Side-chain replacements in a minibinder against an LprI-like domain

The surface covered by the binder lay on a lysozyme inhibitor LprI-like N-terminal domain-containing protein from Sphingomonadaceae. It was formed by several helical segments and their adjoining loops, and presented aromatic and aliphatic side chains among threonines, charged residues and exposed backbone. All structures and binding effects described here were computed, not measured, and may be mistaken.

Target sequence: MPSFAEELGKDDPGWTAQCVKQAEQEGEGTGTLVYARCMVEHRERLQAAQTALVGRIGRVLAGKGPEGTDYKAAKSGFAEAQRHWTAFIGEDCAVVGDVFGYGTAQGLAGEECLIAHYTARNQQLRDLEANYLNP

Starting sequence of the 84-residue minibinder: SDDEDLDRSIMAAIKALRDLSRDLQEAGVSESAPVSTTVPVPDNVAELVAKIFGGDPYVYAEAKDGELTLSLASLKDLIDLLRQ

Here is the predicted structure of the unmutated complex.
């Protein structure tokens, strides 16, 4: 469980902006490299949230579903879909970074791509849980 | 969201800087020549975007009336910025 009482997988709006502002307040200055570091941390938080969401969904699917369902098949399919999704976004965002440029530009475009993908997928996972798995 | 507007604004500005660097180098512009470009910026993130770019070495950044203006003393400084 996370050390704070936040909804699992919820978006973290304004996190990157707050990170940059805090770095300025703490005397680190600003700049595109500071912004890049904040994007990496934002992506890492979304990734950690997804890990927890995937685990929670997997635990539900490890149990017995309602009559007429096949949670064993669902669990296997979910794990496979998540694996394919993860591989896809890694390749997709590497292409985006390579197309955008090199150095800081490459890193920023790659991280922005990952942030967008994790944000959208985390919402899909929350919807799956809320709409179909919440007895 | 403010983060979506921030990220889009940063990416648009970097794309504009990258395109400027490429176009000026292809045109044979001296590396010592000053360079400038202007891109749209939403009001809600304008001040922060200007602070982010203005924190880079040799970058002057000003956001005013929905536009971000980015100026560097030389094309060489722009090339160096993009390589970091």
């Amino acid at each position: 469980m996370p050390s704070f009482a936040e909804e699992l997988g919820k978006d973290d709006p304004g996190w990157t902006a707050q990170c940059v502002k805090q770095a300025e307040q703490e005397g680190e200055g600003t700049g595109t490299l500071v912004y890049a570091r904040c994007m990496v941390e934002h992506r890492e938080r979304l990734q950690a949230a997804q890990t927890a969401l995937v685990g929670r969904i997997g635990r539900v699917l490890a149990g017995k579903g309602p009559e007429g369902t096949d949670y064993k098949a669902a669990k296997s399919g979910f794990a496979e879909a998540q694996r394919h999704w993860t591989a896809f976004i890694g390749e997709d965002c590497a292409v985006v970074g390579d197309v955008f440029g090199y150095g800081t530009a490459q890193g920023l475009a790659g991280e922005e791509c990952l942030i967008a993908h994790y944000t959208a997928r985390n919402q899909q996972l929350r919807d799956l849980e809320a709409n179909y798995l919440n007895p | 969201s403010d983060d979506e507007d921030l990220d889009r604004s940063i990416m648009a500005a970097i794309k504009a800087l990258r395109d400027l660097s490429r176009d000026l180098q292809e045109a044979g512009v001296s590396e010592s020549a000053p360079v400038s470009t202007t891109v749209p910026v939403p009001d809600n993130v304008a001040e922060l975007v200007a602070k982010i770019f203005g924190g880079d070495p040799y970058v002057y950044a000003e956001a005013k009336d929905g536009e971000l203006t980015l100026s560097l003393a030389s094309l060489k400084d722009l090339i160096d910025l993009l390589r970091q």

In the starting model, the binder's first helix ran from target Gly14 past Tyr35 to Phe100. Its second helix and the following loop lay against target Val20, Glu24 and Thr30 to Thr32, and its C-terminus reached target Tyr102 and Thr104. Each trial made one or two replacements in the best design so far, termed the template, and was judged against it.

Trial 1. Asp2Leu replaced a residue at the start of the binder's first helix that had no persistent contact with the target. Adding it was predicted to make binding tighter. The leucine rested against target Ala17, and binder Asp7 gained a contact with target Glu112. A nonpolar side chain probably suited the alanine's methyl group better than a carboxylate had, extending the edge of the interface. The variant became the template.

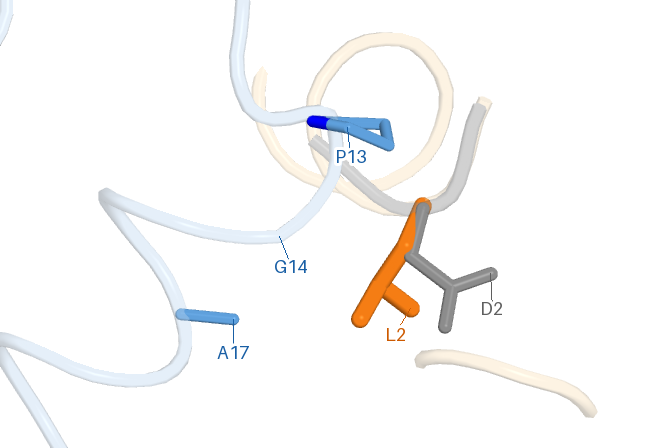
Asp2Leu near target Pro13, Gly14 and Ala17, with the old side chain in gray, the new one in orange and target residues in blue. The close-ups each come from a single predicted structure, whose polar contacts are dashed; the description keeps to bonds found in a majority of the models.

Trial 2. Asp3Pro + Leu48Met altered the first and second helices. Binder Asp3 had touched target Pro13, Gly14 and Thr16 and hydrogen-bonded to the backbone of Pro13 and of Trp15 to Ala17, while binder Leu48 had lain against target Ala17 and Lys21. The model suggested that the pair left affinity far lower than before, and it gave no reliable placement of the binder. Aspartate is well suited to capping the exposed amide groups at the start of a helix, a role proline cannot fill. Loss of such a cap on the target was a plausible cause, although the methionine's share was not isolated. The template was retained.

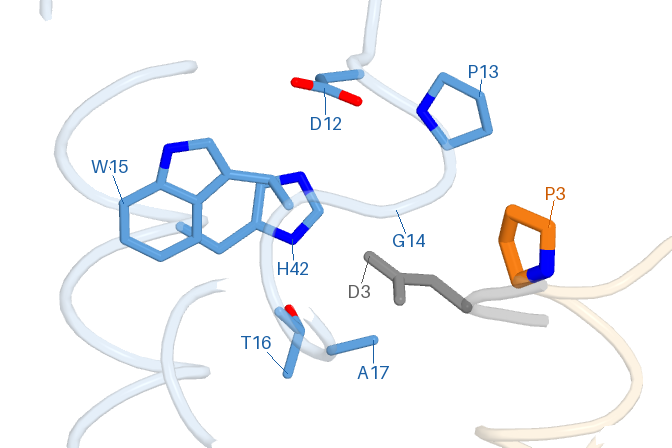
Asp3Pro, laid onto the template's pose, beside target Asp12 to Ala17 and His42.

Trial 3. Asp7Ala + Ile14Tyr changed two positions in the first helix. Binder Asp7 had hydrogen-bonded to target Tyr35 and touched Glu112, and binder Ile14 had touched target Phe100. Set against the template, the variant showed superior predicted binding. Ala7 kept only the Glu112 contact, whereas Tyr14 settled among target Thr32, Phe100, Ala105 and Leu108 and hydrogen-bonded to Thr32. Binder Ile52 also gained a backbone hydrogen bond with that threonine. The ring may have filled unused space, and the alanine may have relieved repulsion from Glu112, but the two effects could not be separated. Both replacements were carried forward.

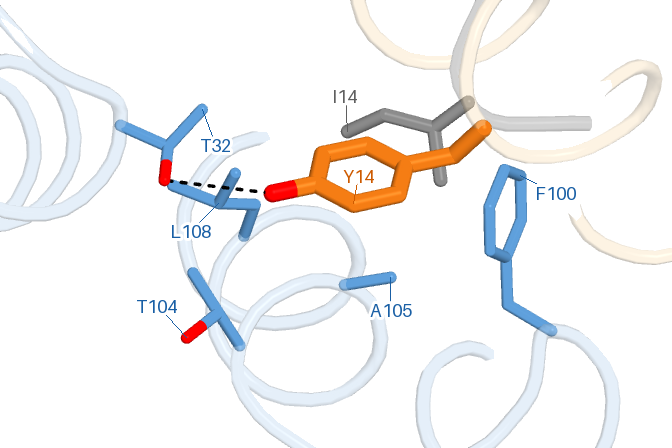
Ile14Tyr among target Thr32, Phe100, Thr104, Ala105 and Leu108.

Trial 4. Met11Tyr + Leu82Trp placed aromatic residues in the first and third helices. Binder Met11 had contacted target Phe100, Leu108 and Ala109, while binder Leu82 had only grazed target Tyr102 and Gly103. In this variant, modelled recognition of the target was far poorer than in the template. No dependable complex emerged from which to read new contacts. A rigid ring may not have fitted where the flexible methionine lay, or tryptophan may have been too bulky for its site. Neither replacement was kept.

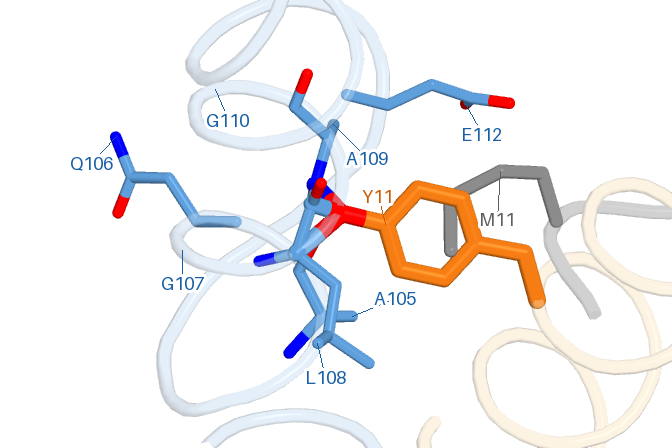
Met11Tyr beside target Ala105 to Gly110 and Glu112.

Trial 5. Gly55Gln added a side chain at the end of the second helix, where the glycine had made marginal contact with target Thr30 and Gly31. With this replacement, the binder was expected to hold the target much more loosely. Gln55 touched Thr30, but binder Ile52 lost its backbone hydrogen bonds with target Gly31 and Thr32. Glycine's small size and conformational freedom probably allowed the two backbones to approach closely. The template was unchanged.

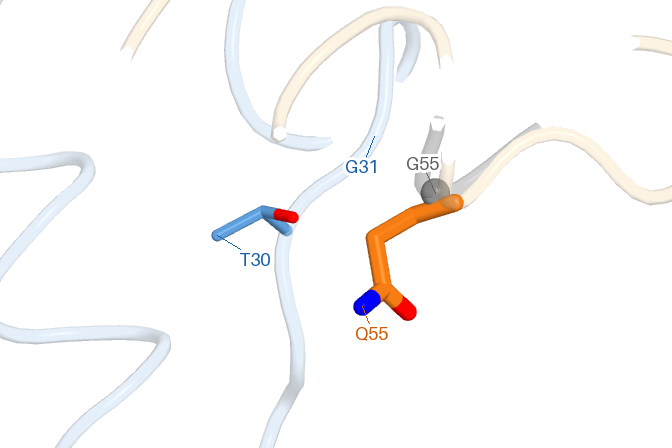
Gly55Gln next to target Thr30 and Gly31.

Trial 6. Tyr60Lys replaced a residue in the binder's second strand that had no sustained contact with the target. Adding it was predicted to make little difference to binding. The lysine likewise stayed clear of the target, which probably explained why so large a chemical change was tolerated. The template kept Tyr60.

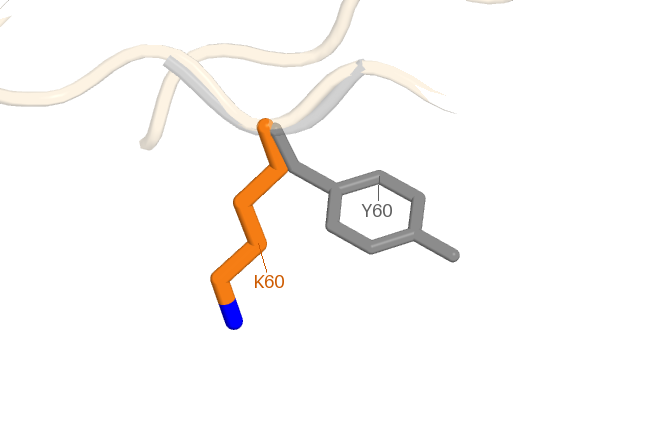
Tyr60Lys, with no target residue near enough to be drawn.

Trial 7. Ile52Phe enlarged a second-helix residue that had sat against target Val20, Thr32 and Tyr35, with its backbone hydrogen-bonded to those of Gly31 and Thr32. The model put affinity far below its previous level. Phe52 touched target Gly31, Thr32 and Tyr35, but the backbone bonds and the Val20 contact were gone. Binder Tyr14 also parted from target Leu108, and binder Leu48 from target Ala17 and Val20. The spread of these losses suggested that the ring was too large for the site and wedged the surfaces apart. The replacement was discarded.

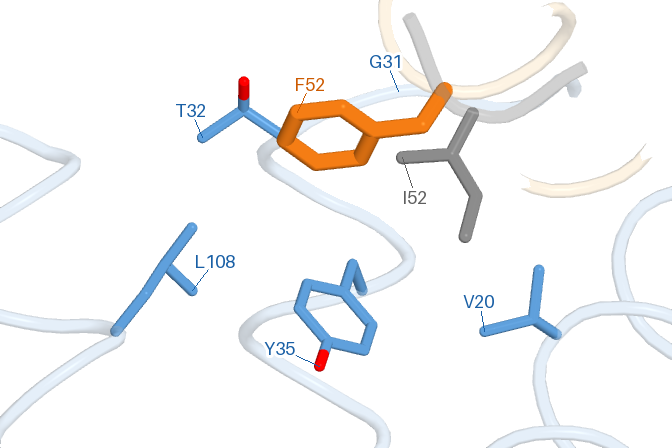
Ile52Phe among target Val20, Gly31, Thr32, Tyr35 and Leu108.

Trial 8. Val49Ala shortened a second-helix residue that had not consistently touched the target. Compared with the template, the variant was essentially indistinguishable in computed binding. Ala49 made no lasting contact either, so the position appeared to contribute little despite adjoining binder Leu48. The template kept its valine.

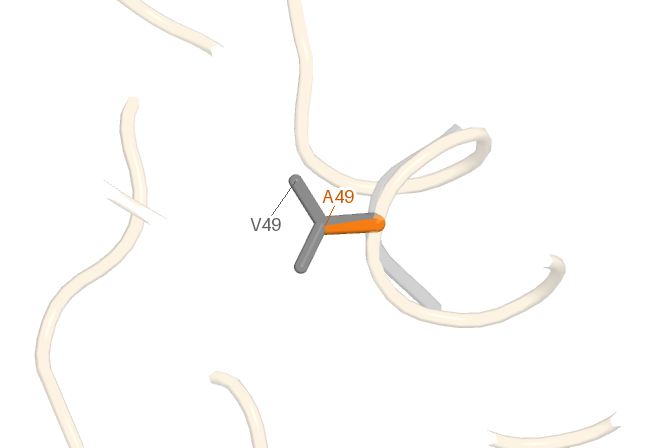
Val49Ala, with no target residue within drawing distance.

Trial 9. Leu48Val + Phe53Tyr made two conservative changes in the second helix. Binder Leu48 had spanned target Ala17, Val20 and Lys21, and binder Phe53 had touched target Thr32. Predicted recognition of the target was poorer in this variant than in the template. Val48 no longer made steady contact, while Tyr53 still met Thr32 without adding a hydrogen bond. Binder Leu2 lost a contact with target Gly14, and binder Ile52 its backbone bond with target Thr32. Valine's shorter reach seemed the likelier cause, though the tyrosine could not be excluded. Neither was carried forward.

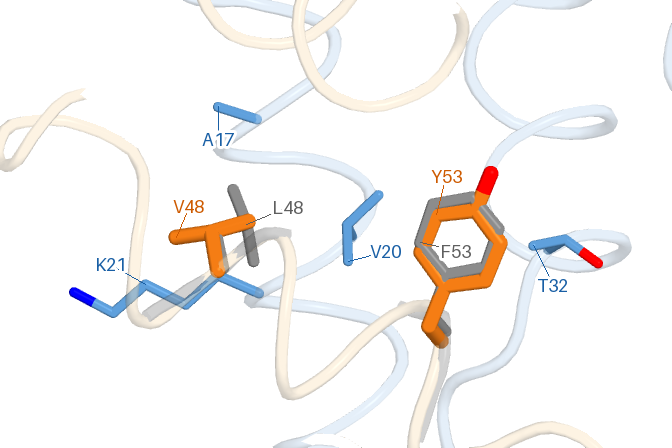
Leu48Val + Phe53Tyr with target Ala17, Val20, Lys21 and Thr32.

Trial 10. Leu2Met + Leu6Pro altered the opening turns of the first helix, where binder Leu2 had touched target Gly14 and Ala17, and binder Leu6 had touched target Ala17 and Tyr35. With this pair, the binder was predicted to bind far more loosely. Met2 found no stable partner, and Pro6 retained only Tyr35. Binder Asp3 lost its interactions with the target's Pro13 backbone, Gly14 and Trp15. A new salt bridge from binder Glu4 to target Lys21 and a contact from binder Gln84 to target Leu33 did not compensate. Proline, which lacks the amide hydrogen used in helical bonding, may have distorted this end of the helix, but it was not tested alone. The template stood.

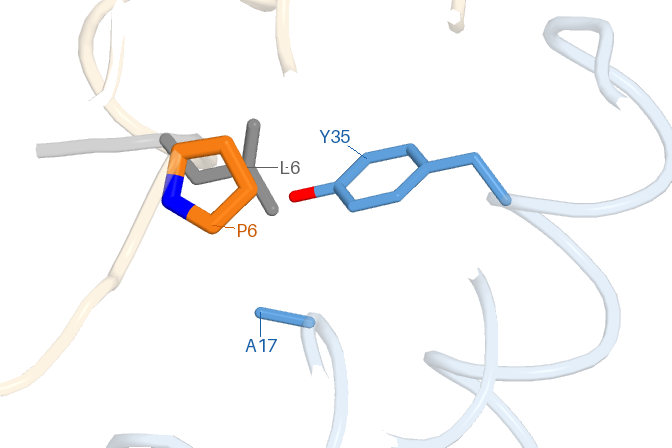
Leu6Pro beside target Ala17 and Tyr35.

Trial 11. Arg18Met replaced a first-helix residue that had hydrogen-bonded to the backbone of target Phe100. Adding it to the binder was expected to tighten binding. Met18 gave up the hydrogen bond and lay along target Phe100, Gly101 and Tyr102. Elsewhere, binder Gln84 gained contact with target Leu33, and binder Leu2 lost contact with target Gly14. This aromatic loop probably offered more to a flexible nonpolar chain than to a charged group, which is costly to remove from water. The variant became the template.

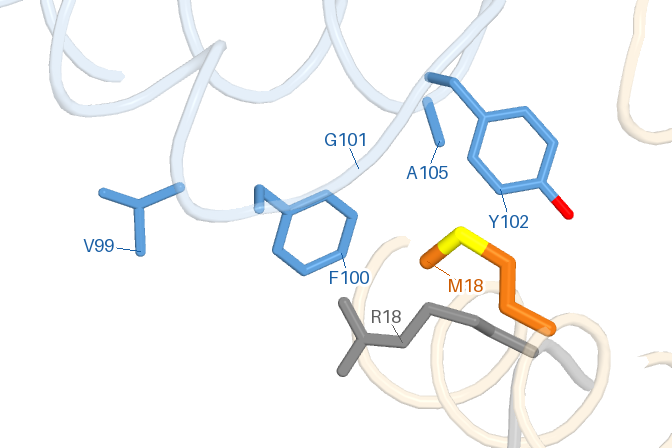
Arg18Met beside target Val99 to Tyr102 and Ala105.

Trial 12. Met18Lys put a positive charge at the same position, where methionine had covered target Phe100 to Tyr102. The model suggested that this left affinity lower than before. Like arginine, lysine hydrogen-bonded to the Phe100 backbone without lying along the loop. Binder Leu2 regained target Gly14, but binder Leu82 and Gln84 lost target Tyr102 and Leu33, respectively. Together, the three residues tried here implied that nonpolar coverage was worth more than the hydrogen bond. Met18 was retained.

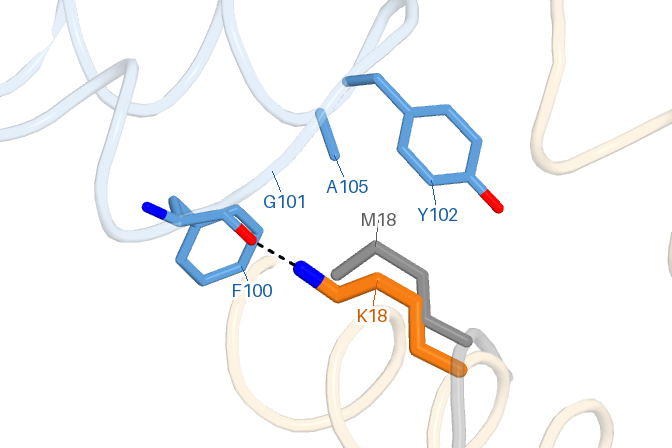
Met18Lys near target Phe100, Gly101, Tyr102 and Ala105.

Trial 13. Leu81Ser replaced a third-helix residue that had only brushed target Thr32. When the variant was set against the template, its computed binding was far inferior, and no convincing bound arrangement was obtained. So slight a contact did not explain the result. The leucine may instead have supported the binder's own fold, a role for which a small polar residue is poorly suited. The template kept Leu81.

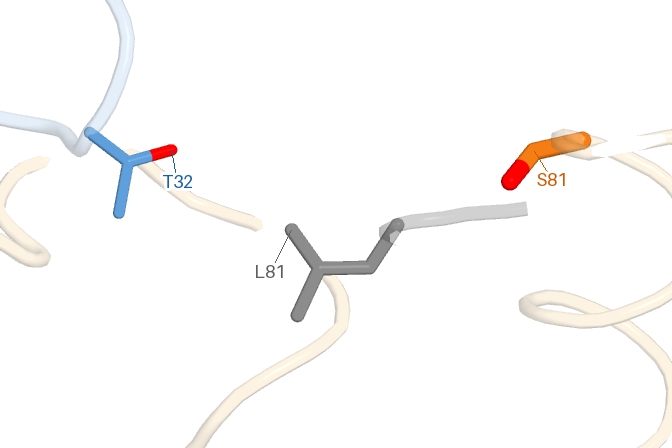
Leu81Ser, superimposed on the template's pose, near target Thr32.

Trial 14. Leu82Lys changed the neighbouring binder residue, which in this template rested on target Tyr102. Modelled recognition of the target was much poorer than in the template, and the binder's position was too uncertain for contacts to be assigned. The charged side chain may have disrupted nonpolar packing against Tyr102 or within the binder. The earlier variant containing Leu82Trp was consistent with a preference for leucine, though it had carried a second replacement. Lysine was not adopted.

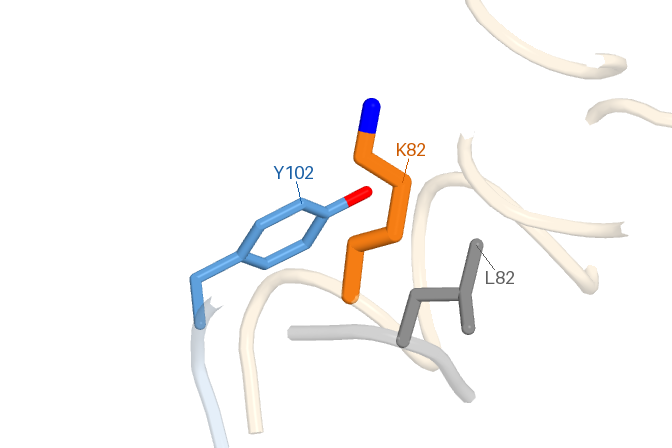
Leu82Lys, laid onto the template's pose, beside target Tyr102.

Trial 15. Gln84Leu replaced the binder's C-terminal residue, which had hydrogen-bonded to target Thr32, touched Leu33 and bonded through its backbone to Thr104. With leucine there, the binder was predicted to hold the target far more loosely, and it could not be placed with confidence. Leucine cannot reproduce the hydrogen bonding of the glutamine amide, and losing the link to Thr32 may also have released the terminal backbone from Thr104. Gln84 remained in the template.

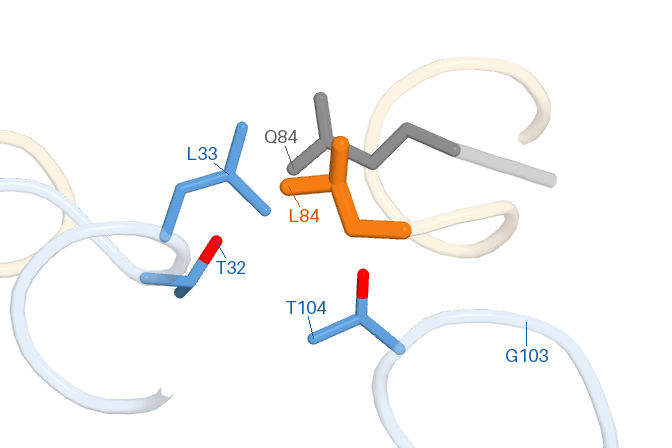
Gln84Leu, superimposed on the template's pose, with target Thr32, Leu33, Gly103 and Thr104.

Trial 16. Tyr14Phe removed the hydroxyl from the first-helix residue that had hydrogen-bonded to target Thr32 and lain among Thr32, Phe100, Ala105 and Leu108. Introducing it was predicted to make binding much weaker, and no trustworthy complex resulted. The hydroxyl's bond to Thr32 therefore seemed important. Earlier designs had been modelled in complex with isoleucine here, however, so the bond may have been needed specifically to seat a large ring against the polar threonine. Tyr14 was retained.

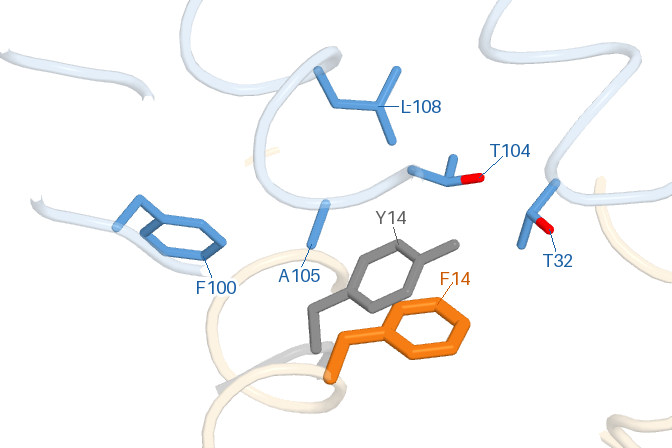
Tyr14Phe, laid onto the template's pose, among target Thr32, Phe100, Thr104, Ala105 and Leu108.

The best design overall was the template established in trial 11, which carried Asp2Leu + Asp7Ala + Ile14Tyr + Arg18Met. Its predicted binding was far better than that of the starting design, and its interface was modelled with confidence.

Final sequence: SLDEDLARSIMAAYKALMDLSRDLQEAGVSESAPVSTTVPVPDNVAELVAKIFGGDPYVYAEAKDGELTLSLASLKDLIDLLRQ

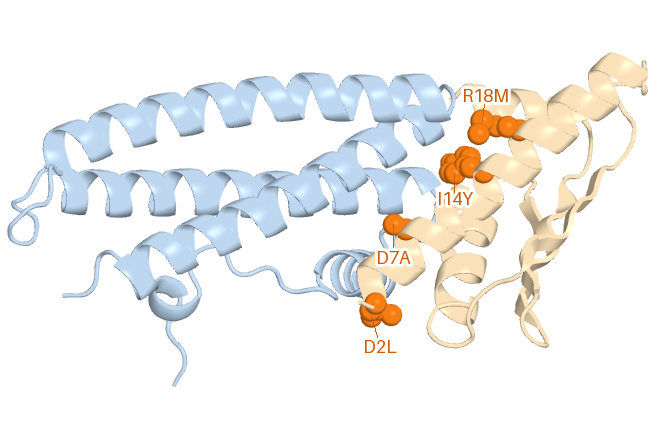
The whole final complex, with the target in pale blue, the binder in pale orange and the side chains that differ from the start as orange spheres.

Overall, the predictions favored nonpolar coverage arranged around a few polar anchors. Target Thr32 was central, forming hydrogen bonds with binder Tyr14, Asp56, Gln84 and the backbone of Ile52, and single replacements supported a hydroxyl-bearing ring at binder position 14 and a polar amide at 84. Aliphatic side chains of moderate size were preferred nearby: binder Leu2 on target Ala17, binder Met18 and Leu82 on the target's Phe100 to Tyr102 loop, and binder Ile52 between target Val20 and Tyr35. Support for the capping Asp3 and for Leu6, Ala7, Met11 and Leu48 in the binder came only from paired replacements and was less certain.

The predictions disfavored positive charge at binder positions 18 and 82, an aromatic ring at 52, glutamine in place of Gly55 and, probably, proline in the first helix. Positions 49 and 60 tolerated the changes tried, but sparse contact with the target did not guarantee such freedom, since leucine was strongly preferred to serine at position 81.